Biochemist: The target is a FabA/FabZ beta-hydroxyacyl-(acyl-carrier-protein) dehydratase from Desulfuromonas: MTSPVRNEILHSSCTDLRIEQDTAEQSFVLSEAFIGFSGHFPGYPIVPGVIQVLMAQIVAEQAGLVSQSPQAMQRAKFHRQLRPQERIVVRCTAKTVRGKSVIDAALLVDDELASTFWLTLA

The starting design is a nanobody: QVQLVESGGGLVQAGGSLRLSCAASGSISDALMEGWYRQAPGKQRELVAAILLENMLFYADSVKGRFTLSRDNAKNTVYLQMNSLKPEDTAVYYCNVGLARDYWGQGTQVTVSS

In silico complex, binder last:
Amino acid sequence: MTSPVRNEILHSSCTDLRIEQDTAEQSFVLSEAFIGFSGHFPGYPIVPGVIQVLMAQIVAEQAGLVSQSPQAMQRAKFHRQLRPQERIVVRCTAKTVRGKSVIDAALLVDDELASTFWLTLA
Amino acid sequence: QVQLVESGGGLVQAGGSLRLSCAASGSISDALMEGWYRQAPGKQRELVAAILLENMLFYADSVKGRFTLSRDNAKNTVYLQMNSLKPEDTAVYYCNVGLARDYWGQGTQVTVSS
């Protein structure tokens, strides 16, 4: 069952999902009316970190990079805020680190890194 | 409409423990995030620990292994167990439940003396 927030993200895609080997990419533009901005912040909407994680989870799931939902987030770095109307590229790479499956997620605007984190399977 | 009530803060010596509670007064079944932020004087508010997207756990590096987040669904309450406390953990701790709207508690002070 898909939540309203997940559906709004899916309808905000502006490219098809692109898959090459273990890497998937898709771009999104979130409108100023996106329900995930509520409370962040009056007069200056920003994309909350949990929404960035959800965007990466959506791309990884749609690309078949995971067989089950991730159970933890690690190594999160948020380098800049993400704003409404920015074209956000979500890139997910499946890899193995010390015998564990990892989704290495990156969100980019204008080819500059905005955030990175790992999603791990339990 | 959801209201959050924090409790469990206080003054503790370094090495001690505290357990913070956040009781919600309404349904939070649609929450994308349930967790704790903290803000020390002169610093920006930082995320300490959270349950993301139903079951994904996050802990800030500074608290991993010392803090444990848990939920009691019957009491509609989220707990933060804080062990091996350090003076650097001194801050106001805020409960946050995030969905289409953010709900915040009023904050509870944690002070760790050396």

With each chain numbered sequentially, rather than by an antibody scheme, how does the design sit?

Structural biologist: Every structure and binding outcome here is computed, not measured. CDR2 lies against a largely hydrophobic patch: Leu52 meets target Val50 and Met73, Leu53 meets Val50, Val53 and Leu54 on a target helix, Met56 nestles around target Pro70 and Ala72, and Phe58 rests on target Met73. Leu57 makes backbone hydrogen bonds with the target strand at Gln71 and Met73. In CDR1, Leu32 touches target Val50. In CDR3, the Ala100 backbone hydrogen-bonds to target Ser38, and Asp102 to target His40.

Biochemist: With that as the baseline, what do Leu53Ile and Arg101Asn do?

Structural biologist: Predicted binding is weaker. Leu53 sits against the target helix, whereas Arg101 in CDR3 only grazes target Ser38. Isoleucine branches closer to the backbone and may fit the helix less well, but the mutant cannot be placed reliably, and either mutation could be responsible.

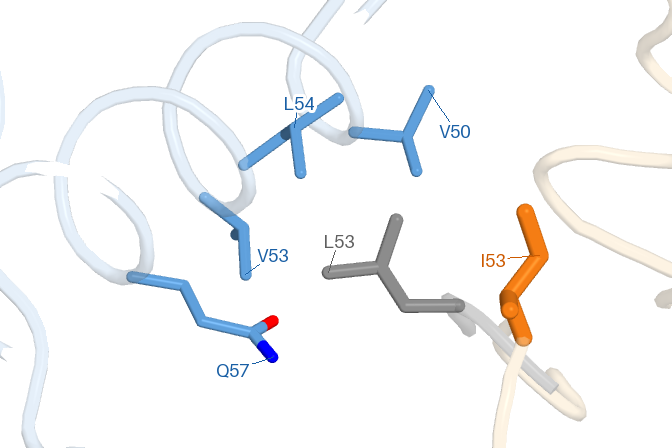
Leu53Ile overlaid on the baseline pose near target Val50, Val53 and Leu54, with the old side chain gray, the new one orange and target residues blue. Dashes in these pictures mark polar contacts in a single prediction; the description keeps to bonds found in a majority of the models.

Biochemist: What about Leu53Val with Leu57Arg?

Structural biologist: That pair is computed to be strongly unfavorable, with no dependable binding geometry. Valine may be too short to reach the helix as leucine does. Arginine could in principle keep the backbone bonds of position 57, but it brings a long, charged side chain to the target strand.

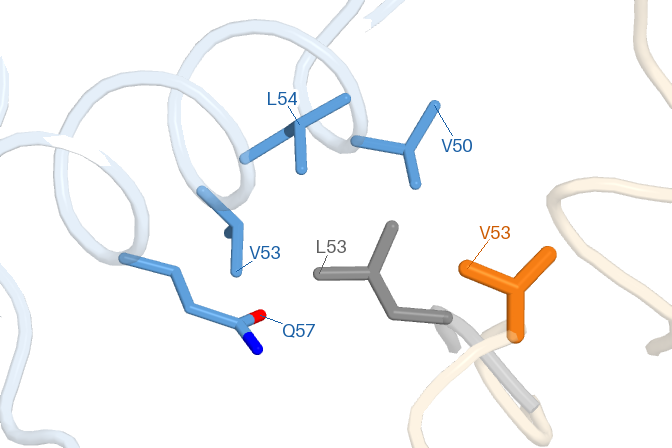
Leu53Val overlaid on the baseline pose beside target Val50, Val53 and Leu54.

Biochemist: And Leu53Arg with Leu57Asp?

Structural biologist: Predicted binding is far weaker, and the new contacts are uncertain. Burying arginine against target Val50, Val53 and Leu54 would probably be costly, and aspartate is generally a poor residue for strand pairing.

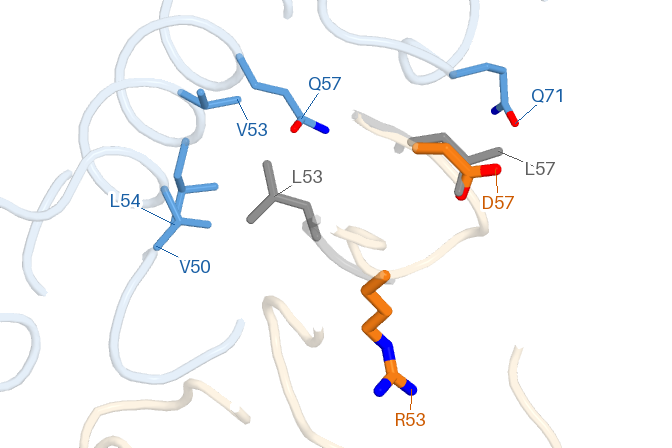
Leu53Arg and Leu57Asp overlaid on the baseline pose near target Val50, Val53, Leu54 and Gln71.

Biochemist: How does Leu53Tyr fare alongside Asp102Leu?

Structural biologist: It is computed to be very unfavorable, and no trustworthy pose emerges. Tyrosine may be too bulky for leucine's place on the helix, while leucine at 102 has no side-chain group to hydrogen-bond with target His40.

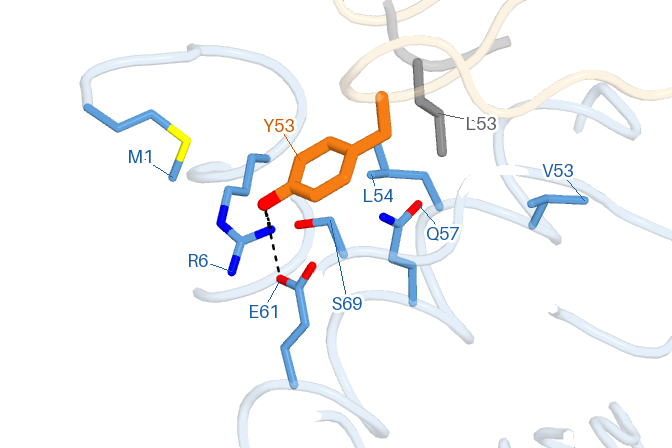
Leu53Tyr with target residues including Val53, Leu54 and Gln57.

Biochemist: What does Asp102Pro do alone?

Structural biologist: Predicted binding is probably weaker, so the baseline stays. Proline rests against Gly39 and His40 in a target loop but gives up the hydrogen bond to His40. That suggests, tentatively, that a polar partner suits this histidine better than packing alone.

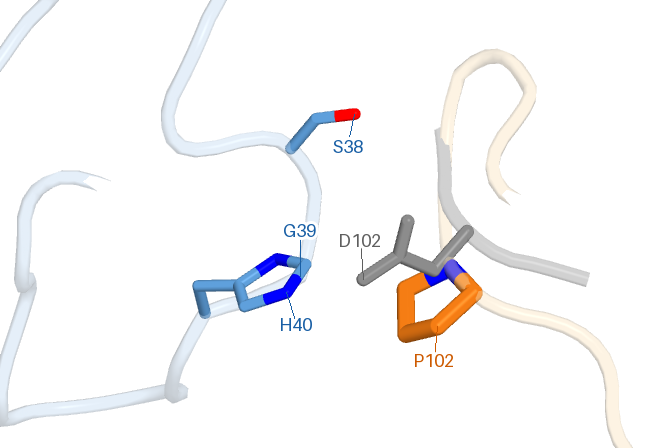
Asp102Pro beside target Ser38, Gly39 and His40.

Biochemist: What happens with Asn55Asp and Ala100Phe?

Structural biologist: The mutant has weaker predicted binding. Asn55 in CDR2 only brushes target Gln71, and Ala100 bonds to target Ser38 through its backbone. A large ring might disturb that approach, or the new charge might be unwelcome, but the mutant's placement is too uncertain to tell.

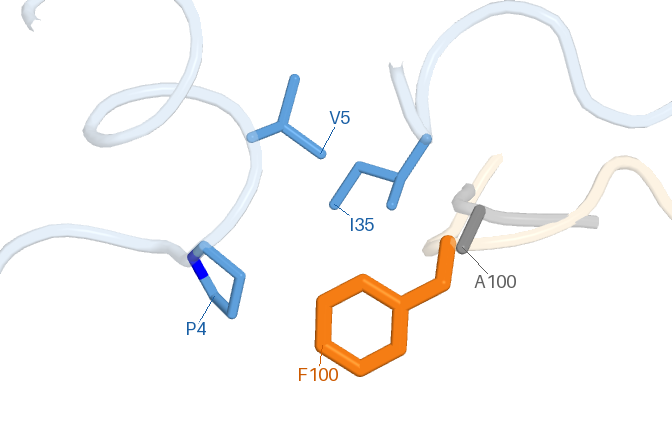
Ala100Phe with target Pro4, Val5 and Ile35.

Biochemist: And Met33Gln with Ala100Thr?

Structural biologist: Predicted binding is stronger, and this becomes the baseline. Met33 in CDR1 has no consistent target contact, while Gln33 lightly touches target Val50. Thr100 keeps the backbone bond to target Ser38. Such small differences do not explain the gain or show which mutation supplies it.

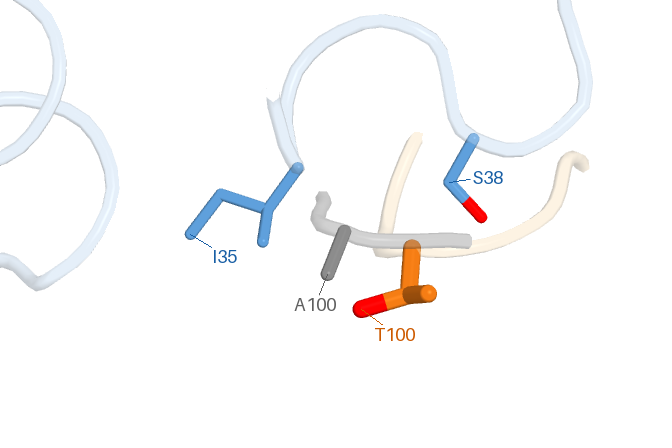
Ala100Thr beside target Ile35 and Ser38.

Biochemist: From there, what do Gln33Phe and Leu57Val give?

Structural biologist: Much weaker predicted binding, without a reliable pose. Phenylalanine may crowd the spot where glutamine just reaches target Val50. Valine normally suits strands, so there is no obvious reason for it to break the backbone pairing at 57, though its effect is not isolated.

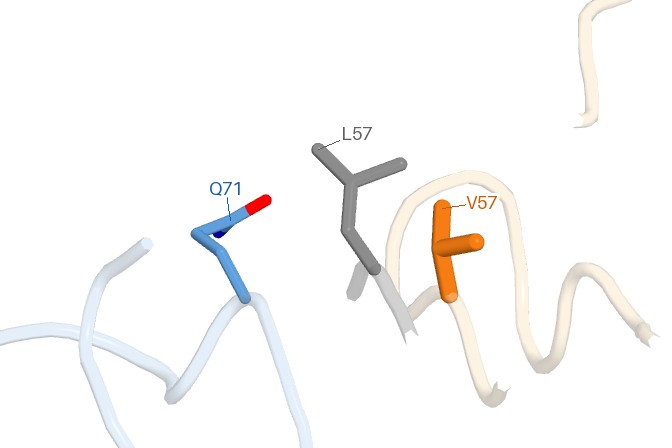
Leu57Val beside target Gln71.

Biochemist: How about Glu34Leu with Asn55Ser?

Structural biologist: The pair is computed to be favorable, and both are carried forward. Neither residue at CDR1 position 34 touches the target consistently. Asn55 skims target Ser69, Pro70 and Gln71, and serine skims only the last. Elsewhere, Leu32 gains contact with target Met1, and the backbone bond to target Ser38 passes from Thr100 to Leu99. The benefit may therefore be indirect, through how the loops settle.

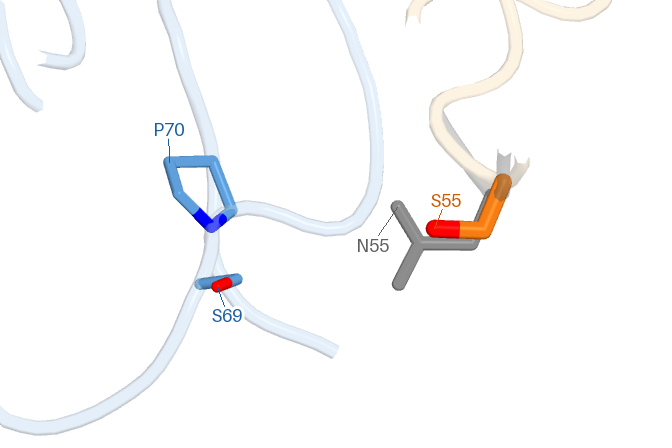
Asn55Ser near target Ser69 and Pro70.

Biochemist: What does Met56Ile do by itself?

Structural biologist: It makes predicted binding stronger and joins the baseline. Methionine reaches target Val53, Pro70, Gln71, Ala72 and Leu119. Isoleucine keeps target Pro70 and Ala72 and picks up Met73. A shorter, less flexible hydrophobic side chain may fit better beside the strand and lose less freedom on binding, so a wider reach need not be an advantage.

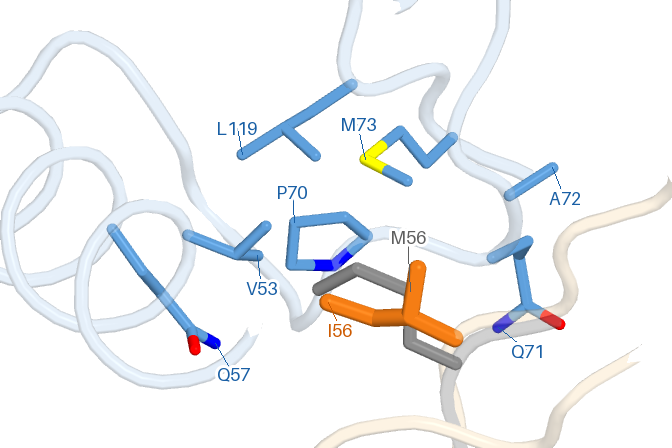
Met56Ile among target Val53, Pro70, Ala72, Met73 and Leu119.

Biochemist: And Ser55Arg together with Ile56Asn?

Structural biologist: Predicted binding becomes far weaker. The mutant has no well-defined position, but asparagine would put a polar amide where isoleucine meets target Pro70, Ala72 and Met73, plausibly shedding water without compensation. Arginine also adds bulk and charge where serine scarcely reaches the target.

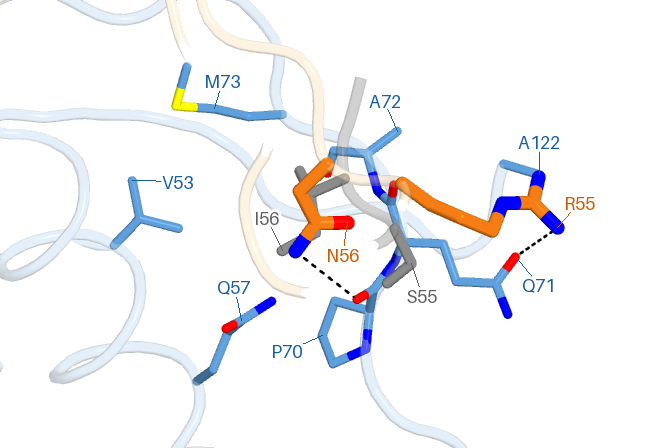
Ile56Asn and Ser55Arg with target Pro70, Gln71, Ala72 and Met73.

Biochemist: What comes of Glu54Gln and Gly98Leu?

Structural biologist: They are computed to be favorable and give a new baseline. In CDR2, glutamate's glancing contact with target Thr2 becomes a hydrogen bond from glutamine. In CDR3, leucine reaches target Ser38, where glycine has no steady contact. Leu32 leaves target Val50, but either new interaction, or both, may outweigh that loss.

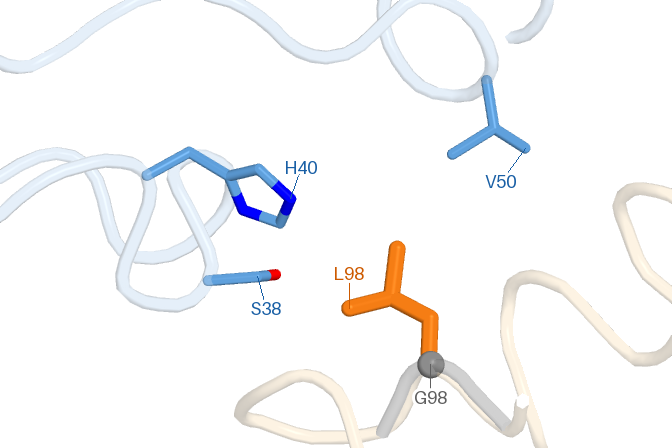
Gly98Leu with target Ser38, His40 and Val50.

Biochemist: What about Thr100Val and Arg101Leu?

Structural biologist: Predicted binding is about the same, so neither is kept. Thr100 now lies against target Met1, and the similarly shaped valine does too, suggesting that the hydroxyl matters little. Position 101 remains at the fringe near target Ser38, and added packing between Asp102 and target His40 brings no clear net gain.

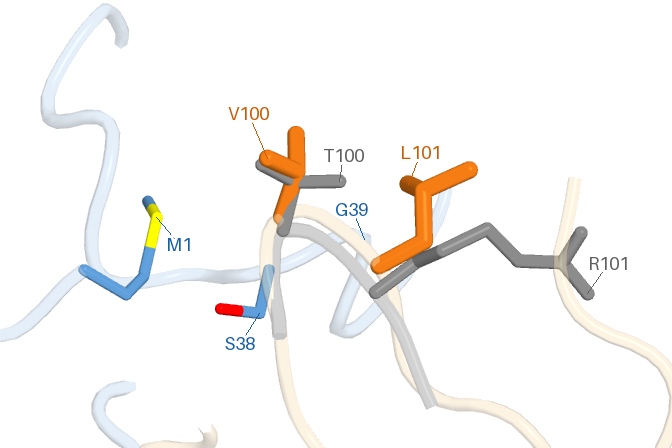
Thr100Val and Arg101Leu near target Met1, Ser38 and Gly39.

Biochemist: How does the mutant with Leu32Tyr and Leu57Ile compare?

Structural biologist: Its predicted binding is weaker. Ile57 preserves the backbone pairing, but Tyr32 contacts target Val5 and Val50 in place of Met1 and Thr2. Gln54 loses its bond to target Thr2, and Thr100 its contact with target Met1. Although Asp102 gains packing against target His40, a looser hold on the target's N-terminus is a plausible cause.

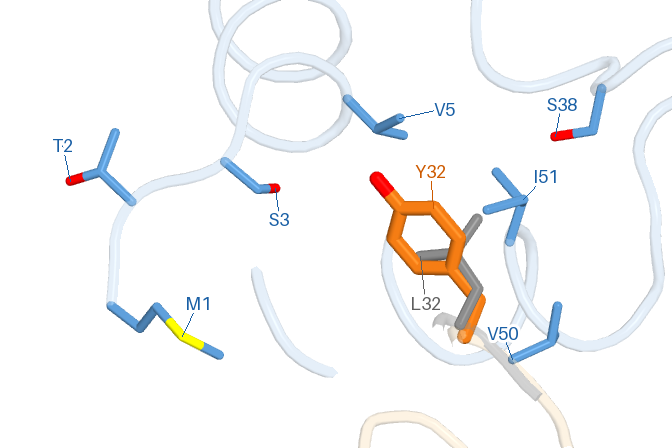
Leu32Tyr among target Met1, Thr2, Val5 and Val50.

Biochemist: And Asp30Asn with Leu99Met?

Structural biologist: Computed binding is essentially unchanged, and the baseline stands. Asp30 in CDR1 hydrogen-bonds to the backbone of target Met1, which asparagine merely brushes. Leu99 by now leans on target Met1, whereas Met99 makes a backbone bond to target Ser38. Leu32 also loses contact with target Thr2. The gain and losses may roughly cancel.

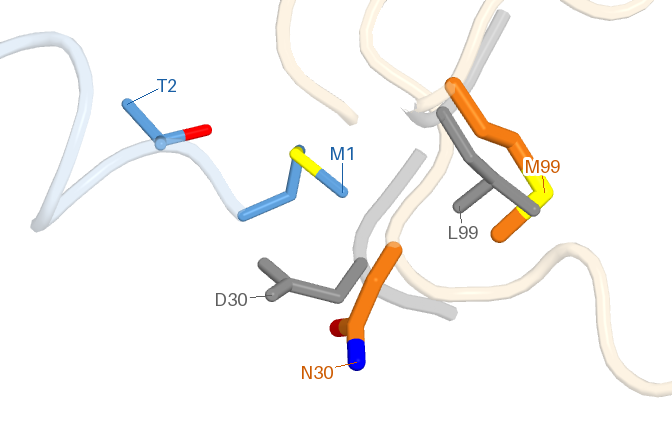
Leu99Met and Asp30Asn beside target Met1 and Thr2.

Biochemist: What do Leu52Phe and Ile56Val do?

Structural biologist: Together they are computed to be highly unfavorable. Val56 keeps isoleucine's partners, and Phe52 adds target Gly49 and Val53 to leucine's. However, Leu53 loses target Val53, Leu32 loses target Met1, and Gln54 no longer bonds to target Thr2. The ring may act as a wedge, displacing its neighbors at a cost that new contacts, including framework Tyr37 with target His40, do not repay.

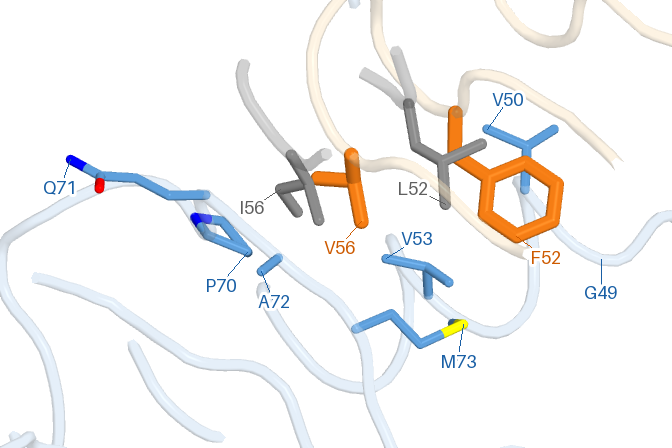
Ile56Val and Leu52Phe with target Gly49, Val50, Val53, Pro70, Ala72 and Met73.

Biochemist: What is the result of Leu32Glu with Asp102Thr?

Structural biologist: Predicted binding is much weaker, and the nanobody shifts. Glu32 trades packing against target Met1 and Thr2 for a hydrogen bond to target Ser3. Thr102 touches target Ser38 instead of bonding to target His40. New framework hydrogen bonds appear, but Leu52 leaves target Met73, and the bonds from Gln54 to target Thr2 and Leu57 to target Gln71 disappear. The new polar contacts seem a poor exchange for a well-seated CDR2.

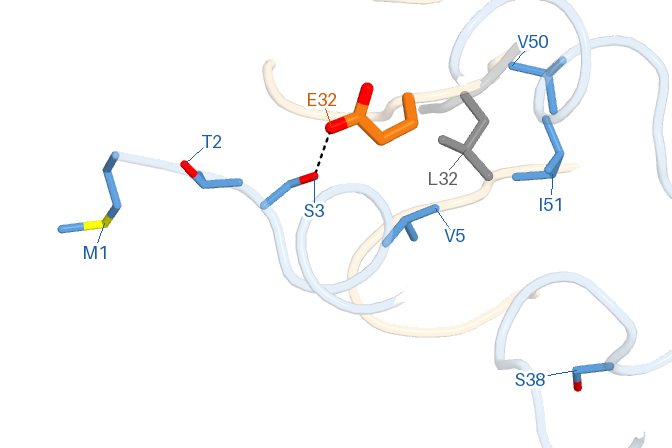
Leu32Glu with target residues including Met1, Thr2 and Ser3.

Biochemist: And Leu32Pro with Leu99Phe?

Structural biologist: That combination is computed to be strongly unfavorable. Both leucines rest on target Met1, whereas proline only grazes target Val50 and phenylalanine only grazes target Ser38. Thr100 also loses target Met1, and Gln54 its bond to target Thr2. Proline's constrained backbone or phenylalanine's bulk may undo the cluster around the N-terminus.

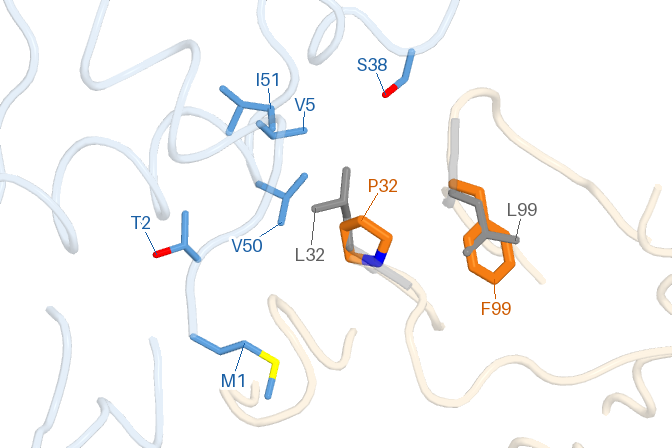
Leu32Pro and Leu99Phe with target Met1, Thr2, Ser38 and Val50.

Biochemist: What about Gln54Arg alone?

Structural biologist: Predicted binding is weaker. The hydrogen bond to target Thr2 gives way to a faint contact, and Leu32 loses target Met1. This single mutation suggests that a neutral amide fits here better than a longer, positively charged side chain.

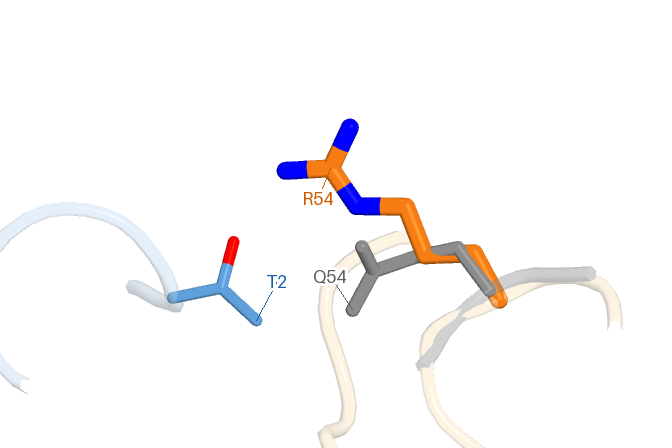
Gln54Arg beside target Thr2.

Biochemist: Which design comes out best overall?

Structural biologist: The baseline carrying Met33Gln, Glu34Leu, Glu54Gln, Asn55Ser, Met56Ile, Gly98Leu and Ala100Thr. Its predicted binding is far stronger than the starting design's, and its interface is modelled with confidence.

Its sequence is: QVQLVESGGGLVQAGGSLRLSCAASGSISDALQLGWYRQAPGKQRELVAAILLQSILFYADSVKGRFTLSRDNAKNTVYLQMNSLKPEDTAVYYCNVLLTRDYWGQGTQVTVSS

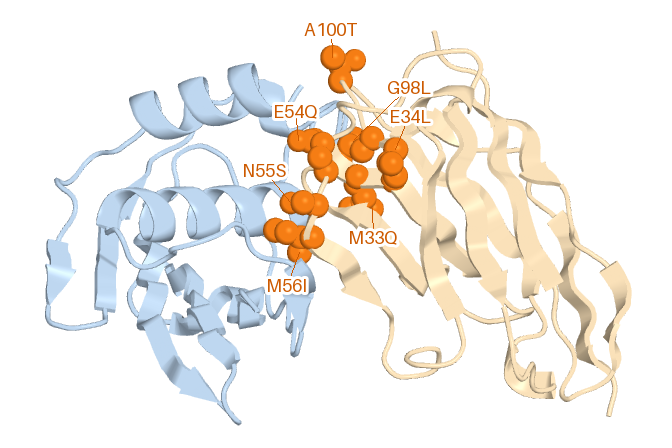
The whole final complex, with the target pale blue, the binder pale orange and side chains that differ from the start as orange spheres.

Biochemist: So what does this target want from a binder?

Structural biologist: The predictions favor a closely fitted hydrophobic CDR2: Leu52 and Leu53 against the target helix around Val50, Ile56 against target Pro70, Ala72 and Met73, and Phe58 on target Met73, with the backbone of position 57 paired to the strand. Of the retained mutations, only Met56Ile has a benefit shown in isolation.

Around that core, they favor enclosing target Met1 with Leu32, Leu99 and a small branched residue at 100, and placing Leu98 against target Ser38. The preferred hydrogen-bonding partners are Gln54 for target Thr2 and, less certainly, Asp102 for target His40. Binder positions 30, 99, 100 and 101 tolerate some substitution.

They argue against replacing Leu32 or Leu53, putting charged or polar groups into the hydrophobic patch, and swapping aliphatic side chains for aromatic rings, although those warnings all come from paired mutations. Above all, they disfavor new contacts that come at the expense of CDR2's fit or the hold on the target's N-terminus.